Researcher: The target is a bacterial mucin-binding protein: MNPTDPQTPGAPINPDEPNGPKWPISTNYDKTVNETVSYVDQNGHVVAKQHTDSVNFTRTVVVDNVTGEVITSGAGTTAWTATNGDTTFDAVVSPVVPGSVADKAQTAAVTDLNADSADVNETVTYTKVGSLVPS

The starting minibinder is: MARRRRRLFRFERYTIEEIRELIRNASPEDLEELYEDFVYNGQYAEGVSKERYAIYYAYFVEEYARRLREQQQ

A model of the two together, with the target as the first chain:
Amino acid sequence: MNPTDPQTPGAPINPDEPNGPKWPISTNYDKTVNETVSYVDQNGHVVAKQHTDSVNFTRTVVVDNVTGEVITSGAGTTAWTATNGDTTFDAVVSPVVPGSVADKAQTAAVTDLNADSADVNETVTYTKVGSLVPS
Amino acid sequence: MARRRRRLFRFERYTIEEIRELIRNASPEDLEELYEDFVYNGQYAEGVSKERYAIYYAYFVEEYARRLREQQQ
């Protein structure tokens, strides 16, 4: 199975046997890694529209059409590949918010992403510039 | 809402290193005024190149973070 197959992920292989073996769920051959960068003040209130990005990985897996088992040891199963060759989240410059300053000017780039990578969730916290104690 | 104008600081008249030192050594009040003028320049795309603007933004962020850490000791 791969993203182009006509079978419905998780559906019964035999439609007349609703409790029978099922096609594997799509995460066996199609995975997305997400990035979210949130921009909030010291109280957690949103001060700028969040940045989002994603990278996608696909492969072909062999499925036993009697049992629904994914067979990973065969010549028909391919390695995971990045759909567009993209395996990186670039550094994200923090937006300028008038009257406030971010706690970092940009996020770090995340490189060498693969199908098993965790989602990236970053928070940039803004402080009002007038909150510094006068000398 | 229009803010009351004072003379805007002219970032284009200084070197990158001079701006770094101005930010580092500014009083809290002067740092705030300098940052206001920086933000205003960005809104109108005047005064400095996009490259220099990004450098100065990093300098402001670093200096404010440093001062906030000092106040929380």
């Amino acid at each position: 199975m791969n993203p182009t197959d006509p079978q419905t992920p998780g559906a019964p292989i035999n439609p007349d046997e609703p409790n029978g073996p099922k096609w594997p769920i799509s995460t066996n051959y199609d995975k997305t890694v997400n990035e979210t960068v949130s921009y909030v003040d010291q109280n957690g209130h949103v001060v700028a529209k969040q940045h989002t990005d994603s990278v996608n990985f696909t492969r072909t897996v062999v499925v036993d059409n009697v049992t629904g088992e994914v067979i990973t040891s065969g010549a028909g199963t391919t390695a995971w590949t990045a759909t567009n060759g993209d395996t990186t989240f670039d550094a994200v410059v923090s937006p300028v918010v008038p009257g406030s300053v971010a706690d970092k000017a940009q996020t770090a780039a995340v490189t060498d992403l693969n199908a098993d990578s965790a989602d990236v969730n970053e928070t940039v916290t803004y402080t009002k510039v007038g909150s510094l104690v006068p000398s | 809402m229009a803010r009351r104008r004072r003379r805007l600081f002219r970032f284009e008249r200084y070197t990158i290193e001079e701006i770094r030192e101005l930010i580092r050594n500014a009083s809290p009040e002067d740092l705030e005024e300098l940052y206001e003028d920086f933000v205003y320049n960005g809104q109108y795309a005047e005064g400095v190149s996009k490259e220099r603007y990004a450098i100065y933004y990093a300098y402001f962020v670093e200096e404010y973070a440093r001062r906030l850490r000092e106040q929380q000791q």

Where do they meet?

Modeller: Binder helices 2 and 3 lie against target residues 93–105 and 127–134, a mixture of loops, strands and a short helix. All structures and binding effects here are computed from models, with nothing measured. The starting design is our first reference.

Researcher: What happens with E32R and V61E together? Binder Glu32 touches target Val129, while Val61 rests against Val101, Lys104 and Ala105.

Modeller: This candidate is expected to reduce affinity sharply. No reliable bound arrangement emerges. Burying a charge at 61 could be costly, but the pair doesn't separate the causes.

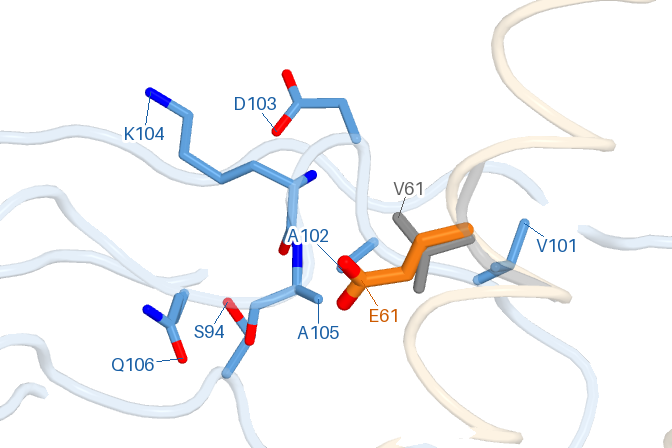
V61E overlaid on the earlier pose near target Val101, Lys104 and Ala105, with the old side chain gray, the new one orange and target residues blue. Throughout, dashed lines are the polar contacts of just the one model drawn; the text goes by what most predictions agree on, which may be fewer bonds.

Researcher: And Y64F? Binder Tyr64 sits against target Val101, Val129 and Leu132.

Modeller: Affinity is expected to fall. Phenylalanine keeps all three partners, though binder Gln71 loses target Val133. The contacts offer no clear explanation.

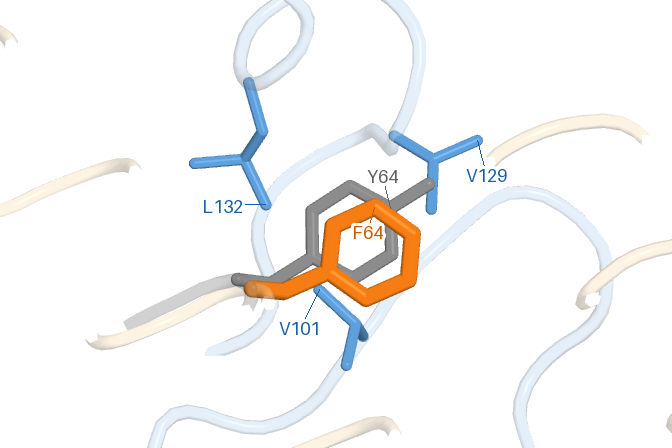
Y64F beside target Val101, Val129 and Leu132.

Researcher: What about F60V? Binder Phe60 only grazes target Val101.

Modeller: A large reduction in affinity is expected. Valine makes no lasting target contact. Despite gains elsewhere, binder Tyr57 loses its hydrogen bond to target Pro95, and Val39 leaves Pro98. The phenyl ring may support the binder's own helix packing.

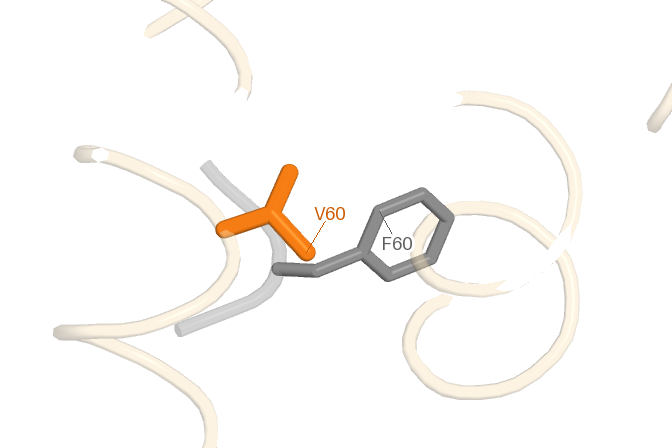
F60V, with no target residue near enough to draw.

Researcher: How does P28D with E46S fare? Binder Pro28 touches target Pro134; Glu46, in a loop, has no regular partner.

Modeller: The pair is expected to enhance affinity and becomes the reference. Asp28 meets target Leu132, while Ser46 stays unengaged. Binder Glu32 gains hydrogen bonds to the backbone of target Gly130 and Ser131. Helix 2 may settle more snugly, though neither swap can be credited alone.

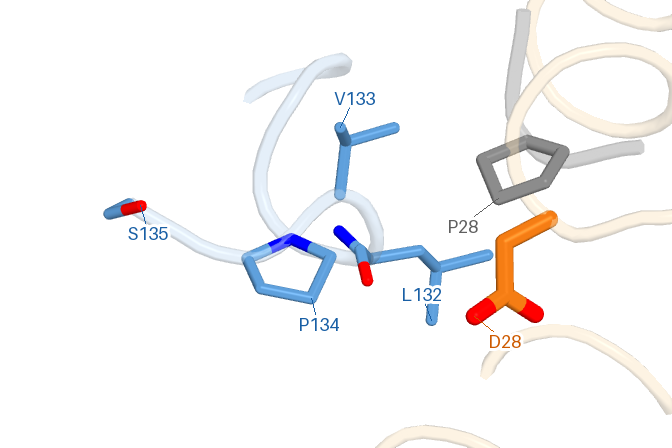
P28D near target Leu132, Val133 and Pro134.

Researcher: What does Y64F do on this reference, where Tyr64 touches target Val101 and Leu132?

Modeller: It is expected to leave affinity about the same, so tyrosine stays. Both contacts persist, suggesting that the ring does most of the work here.

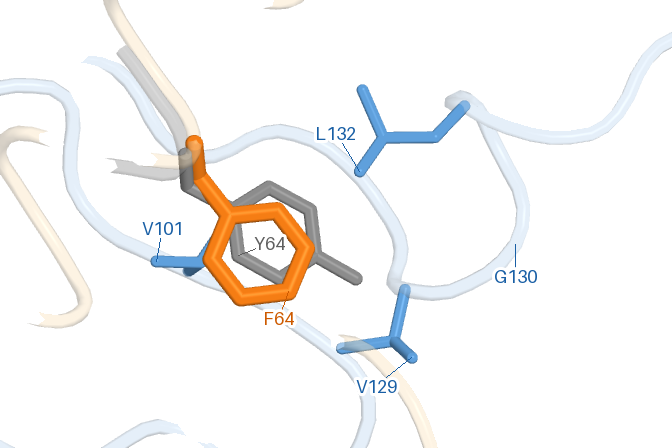
Y64F among target Val101, Val129, Gly130 and Leu132.

Researcher: And E32K? Binder Glu32 now touches target Val129, Gly130 and Leu132, and hydrogen-bonds to the backbone from Gly130 to Leu132.

Modeller: Little change in affinity is expected, and the reference stands. Lysine keeps only Val129, while binder Tyr64 regains that residue. Glutamate's hydrogen bonds may barely repay the cost of shedding water.

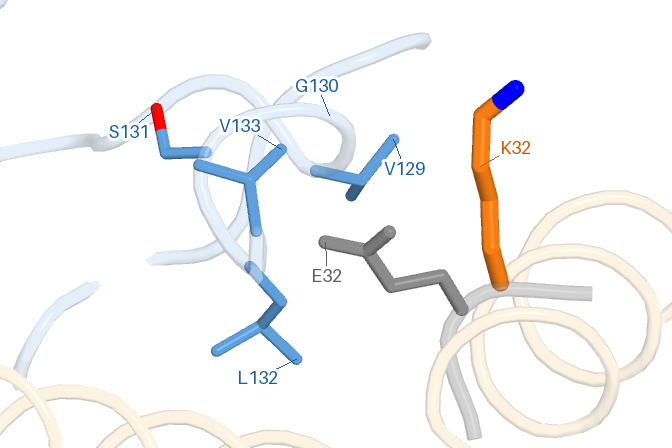
E32K alongside target Val129 through Val133.

Researcher: What about Y57M? Binder Tyr57 lies against target Val93, Ser94 and Val96, hydrogen-bonding to the backbone of Ser94 and Pro95.

Modeller: That is expected to reduce affinity greatly. Methionine touches target Val96 and Ala105 but loses both hydrogen bonds. This loop probably suits tyrosine's combination of a broad ring and a polar tip.

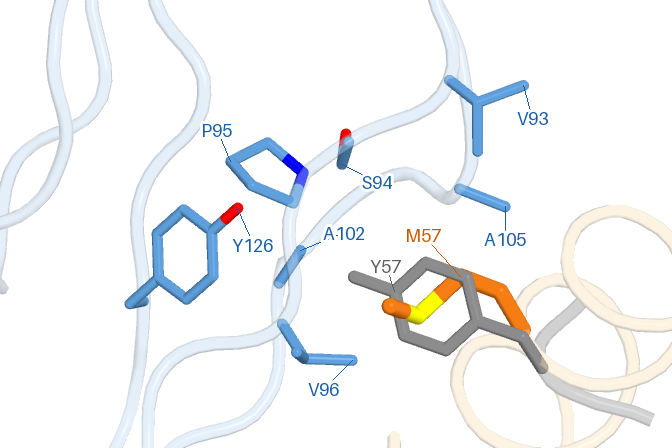
Y57M near target Val93, Ser94, Pro95, Val96 and Ala105.

Researcher: And R67F, where binder Arg67 leans on target Leu132?

Modeller: Expected affinity drops steeply, and the complex has no dependable predicted arrangement. A rigid ring may fit poorly where arginine can bend along the leucine and leave its charge in water.

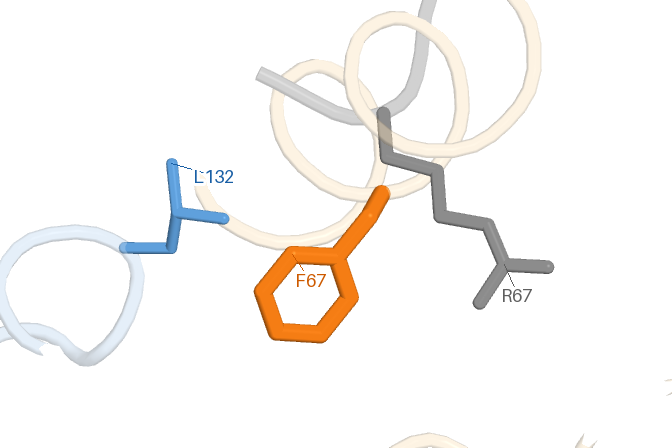
R67F next to target Leu132.

Researcher: What does Q71R do? Binder Gln71 touches target Leu132 and hydrogen-bonds to its backbone.

Modeller: Affinity is expected to hold steady, so the swap isn't kept. Arginine only brushes Leu132, but binder Tyr64 gains hydrogen bonds to the backbone of target Lys128 and Ser131, which may compensate.

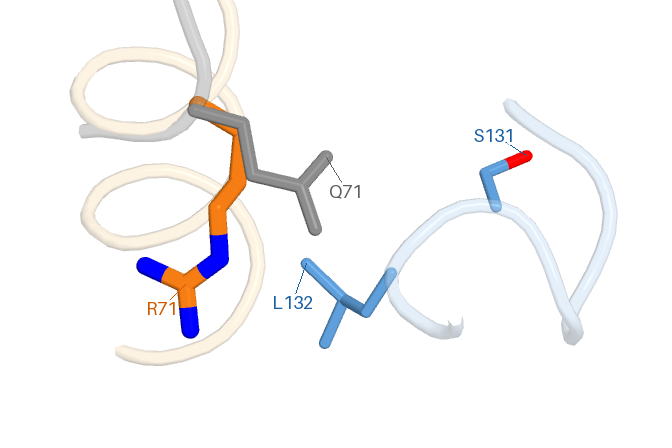
Q71R beside target Ser131 and Leu132.

Researcher: Suppose E32R comes with Y64F. Binder Glu32 holds the target's short helix, and Tyr64 touches Val101 and Leu132.

Modeller: No appreciable shift in affinity is expected, and the reference remains. Arg32 touches target Val129 and hydrogen-bonds to Leu132's backbone; Phe64 adds Val129. Arginine's tolerance here points toward V61E as the earlier problem, although the background differs.

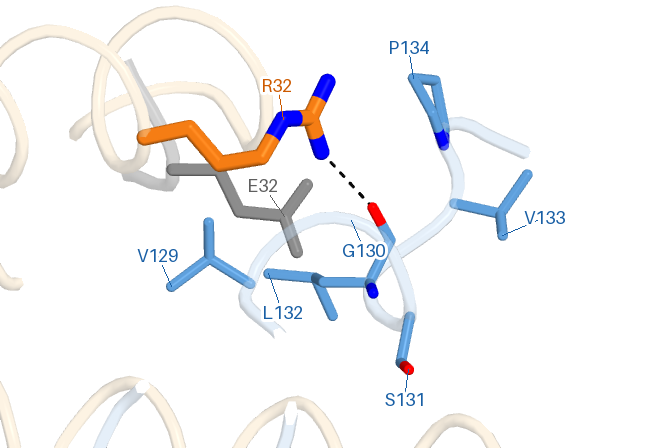
E32R alongside target Val129 through Pro134.

Researcher: And E32I, replacing that same glutamate with its backbone hydrogen bonds to target Gly130, Ser131 and Leu132?

Modeller: This candidate is expected to enhance affinity and takes over as the reference. Isoleucine gives up those bonds and nestles against target Val129 and Leu132, while binder Tyr64 regains Val129. Covering these two greasy side chains with a branched hydrocarbon is probably worth more than the polar contacts.

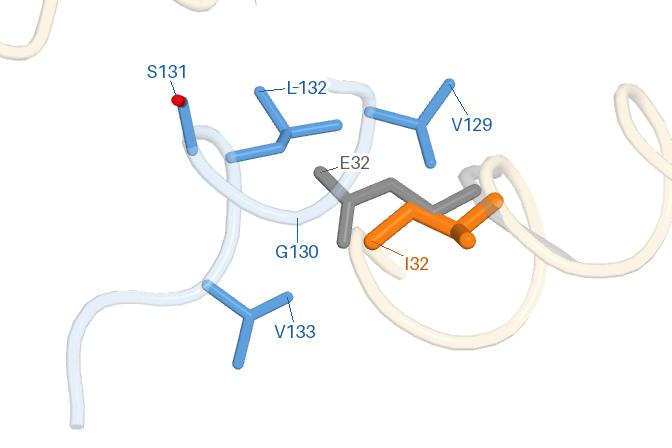
E32I alongside target Val129 through Val133.

Researcher: How about I32M with R67Y? Binder Ile32 touches target Val129 and Leu132, and Arg67 touches Leu132.

Modeller: Together they are expected to reduce affinity substantially. Met32 keeps only Val129, and binder Asp28 also loses Leu132, though Tyr67 reaches Leu132 and Val133. The result echoes R67F, hinting that rings suit 67 poorly, but methionine may share the blame.

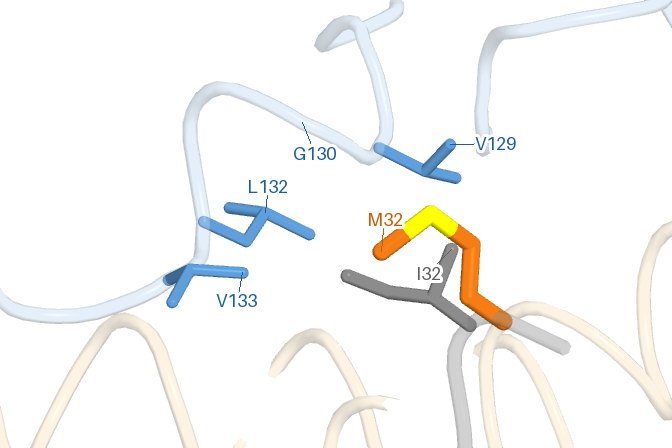
I32M near target Val129, Gly130, Leu132 and Val133.

Researcher: And V61M? Binder Val61 currently rests on target Lys104 and Ala105.

Modeller: A major loss of affinity is expected. The binder shifts, and methionine meets target Val101 and Val129 instead. Binder Ile32 loses Val129, and Tyr35 loses its hydrogen bond to Ser100's backbone. The space probably cannot hold a longer side chain, which would also fit the V61E candidate.

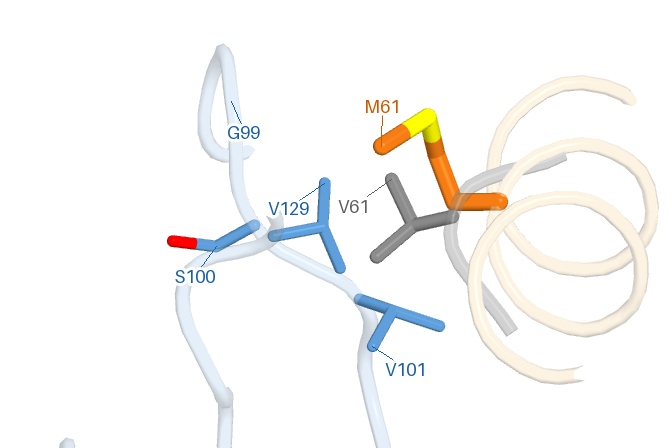
V61M near target Ser100, Val101 and Val129, with the old binder overlaid on the new pose.

Researcher: What does Y64F do now that Tyr64 touches target Val101, Val129 and Leu132?

Modeller: Expected affinity is essentially unchanged, and we keep the reference. Phenylalanine retains all three contacts, so the hydroxyl seems dispensable in this setting.

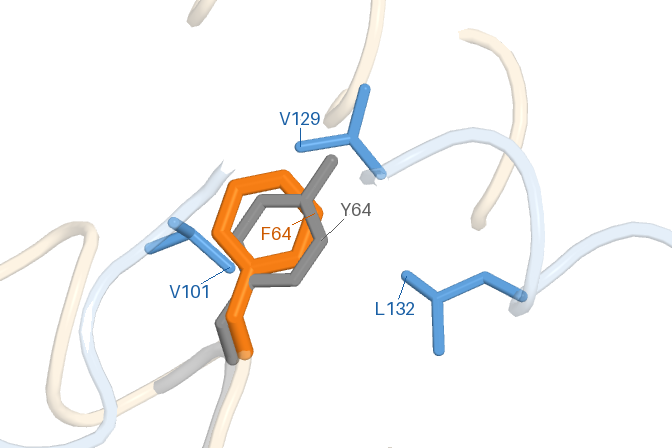
Y64F against target Val101, Val129 and Leu132.

Researcher: And R10P with Y64F? Binder Arg10 is in a loop with no consistent target contact, and Tyr64 has those same partners.

Modeller: The pair is expected to make little difference to affinity and isn't carried forward. Pro10 stays clear of the target and Phe64 preserves the packing, which probably explains the similarity.

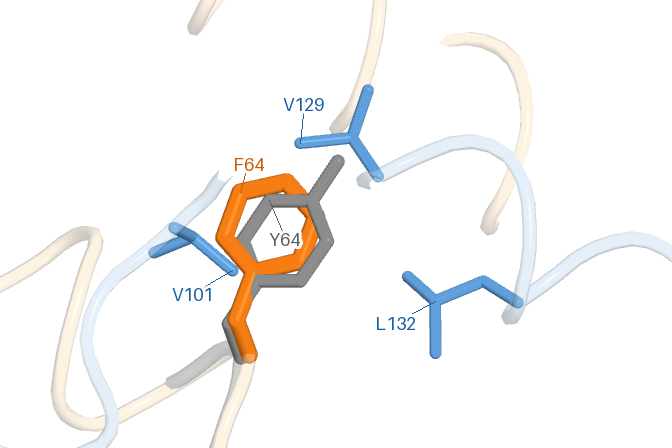
Y64F with target Val101, Val129 and Leu132.

Researcher: What about E29M with I32L? Binder Glu29 touches target Val133, while Ile32 covers Val129 and Leu132.

Modeller: These swaps are expected to reduce affinity. Met29 keeps Val133, and Leu32 trades Leu132 for Val133. Binder Asp28 loses its contact with target Leu132, and Gln71 its hydrogen bond there. A looser hold on that leucine may be responsible, but neither swap is isolated.

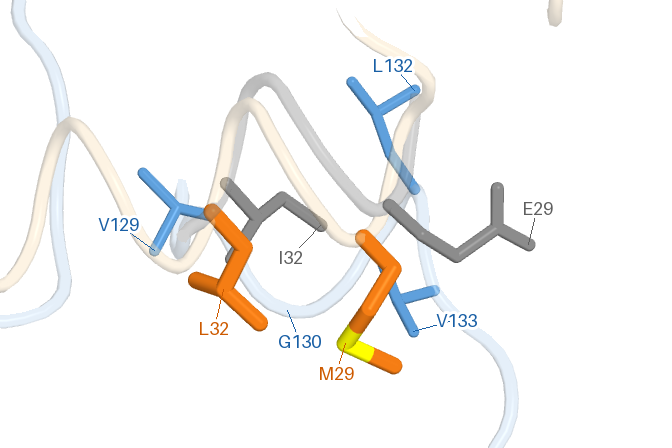
I32L and E29M near target Val129, Gly130, Leu132 and Val133.

Researcher: Which design comes out best overall?

Modeller: The one carrying P28D, E46S and E32I. It has a confidently modelled interface and is expected to enhance affinity greatly over the start.

Its sequence is: MARRRRRLFRFERYTIEEIRELIRNASDEDLIELYEDFVYNGQYASGVSKERYAIYYAYFVEEYARRLREQQQ

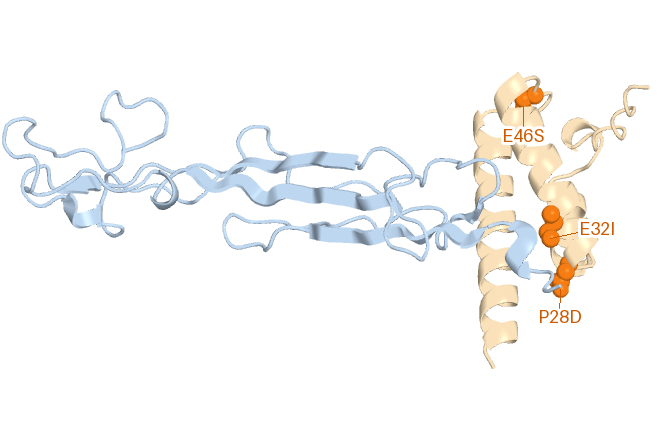
The final complex, with the target pale blue, the binder pale orange and side chains that differ from the start as orange spheres.

Researcher: So what does this target want from a binder?

Modeller: The predictions favor nonpolar cover over target Val101, Val129 and Leu132, flanked by hydrogen bonds to the target backbone. On the binder, that means branched isoleucine at 32, an aromatic ring at 64, with tyrosine the safer choice, and compact valine at 61. Tyr57 supplies both packing and hydrogen bonds to the target's Ser94–Pro95 loop. Tyr35 and Leu68 also line the interface, though neither is varied, and Asp28 and Ser46 are supported only as a pair.

The predictions argue against longer side chains at 61, aromatic rings in place of Arg67, methionine at 57, and shrinking Phe60, which seems to matter despite scarcely reaching the target.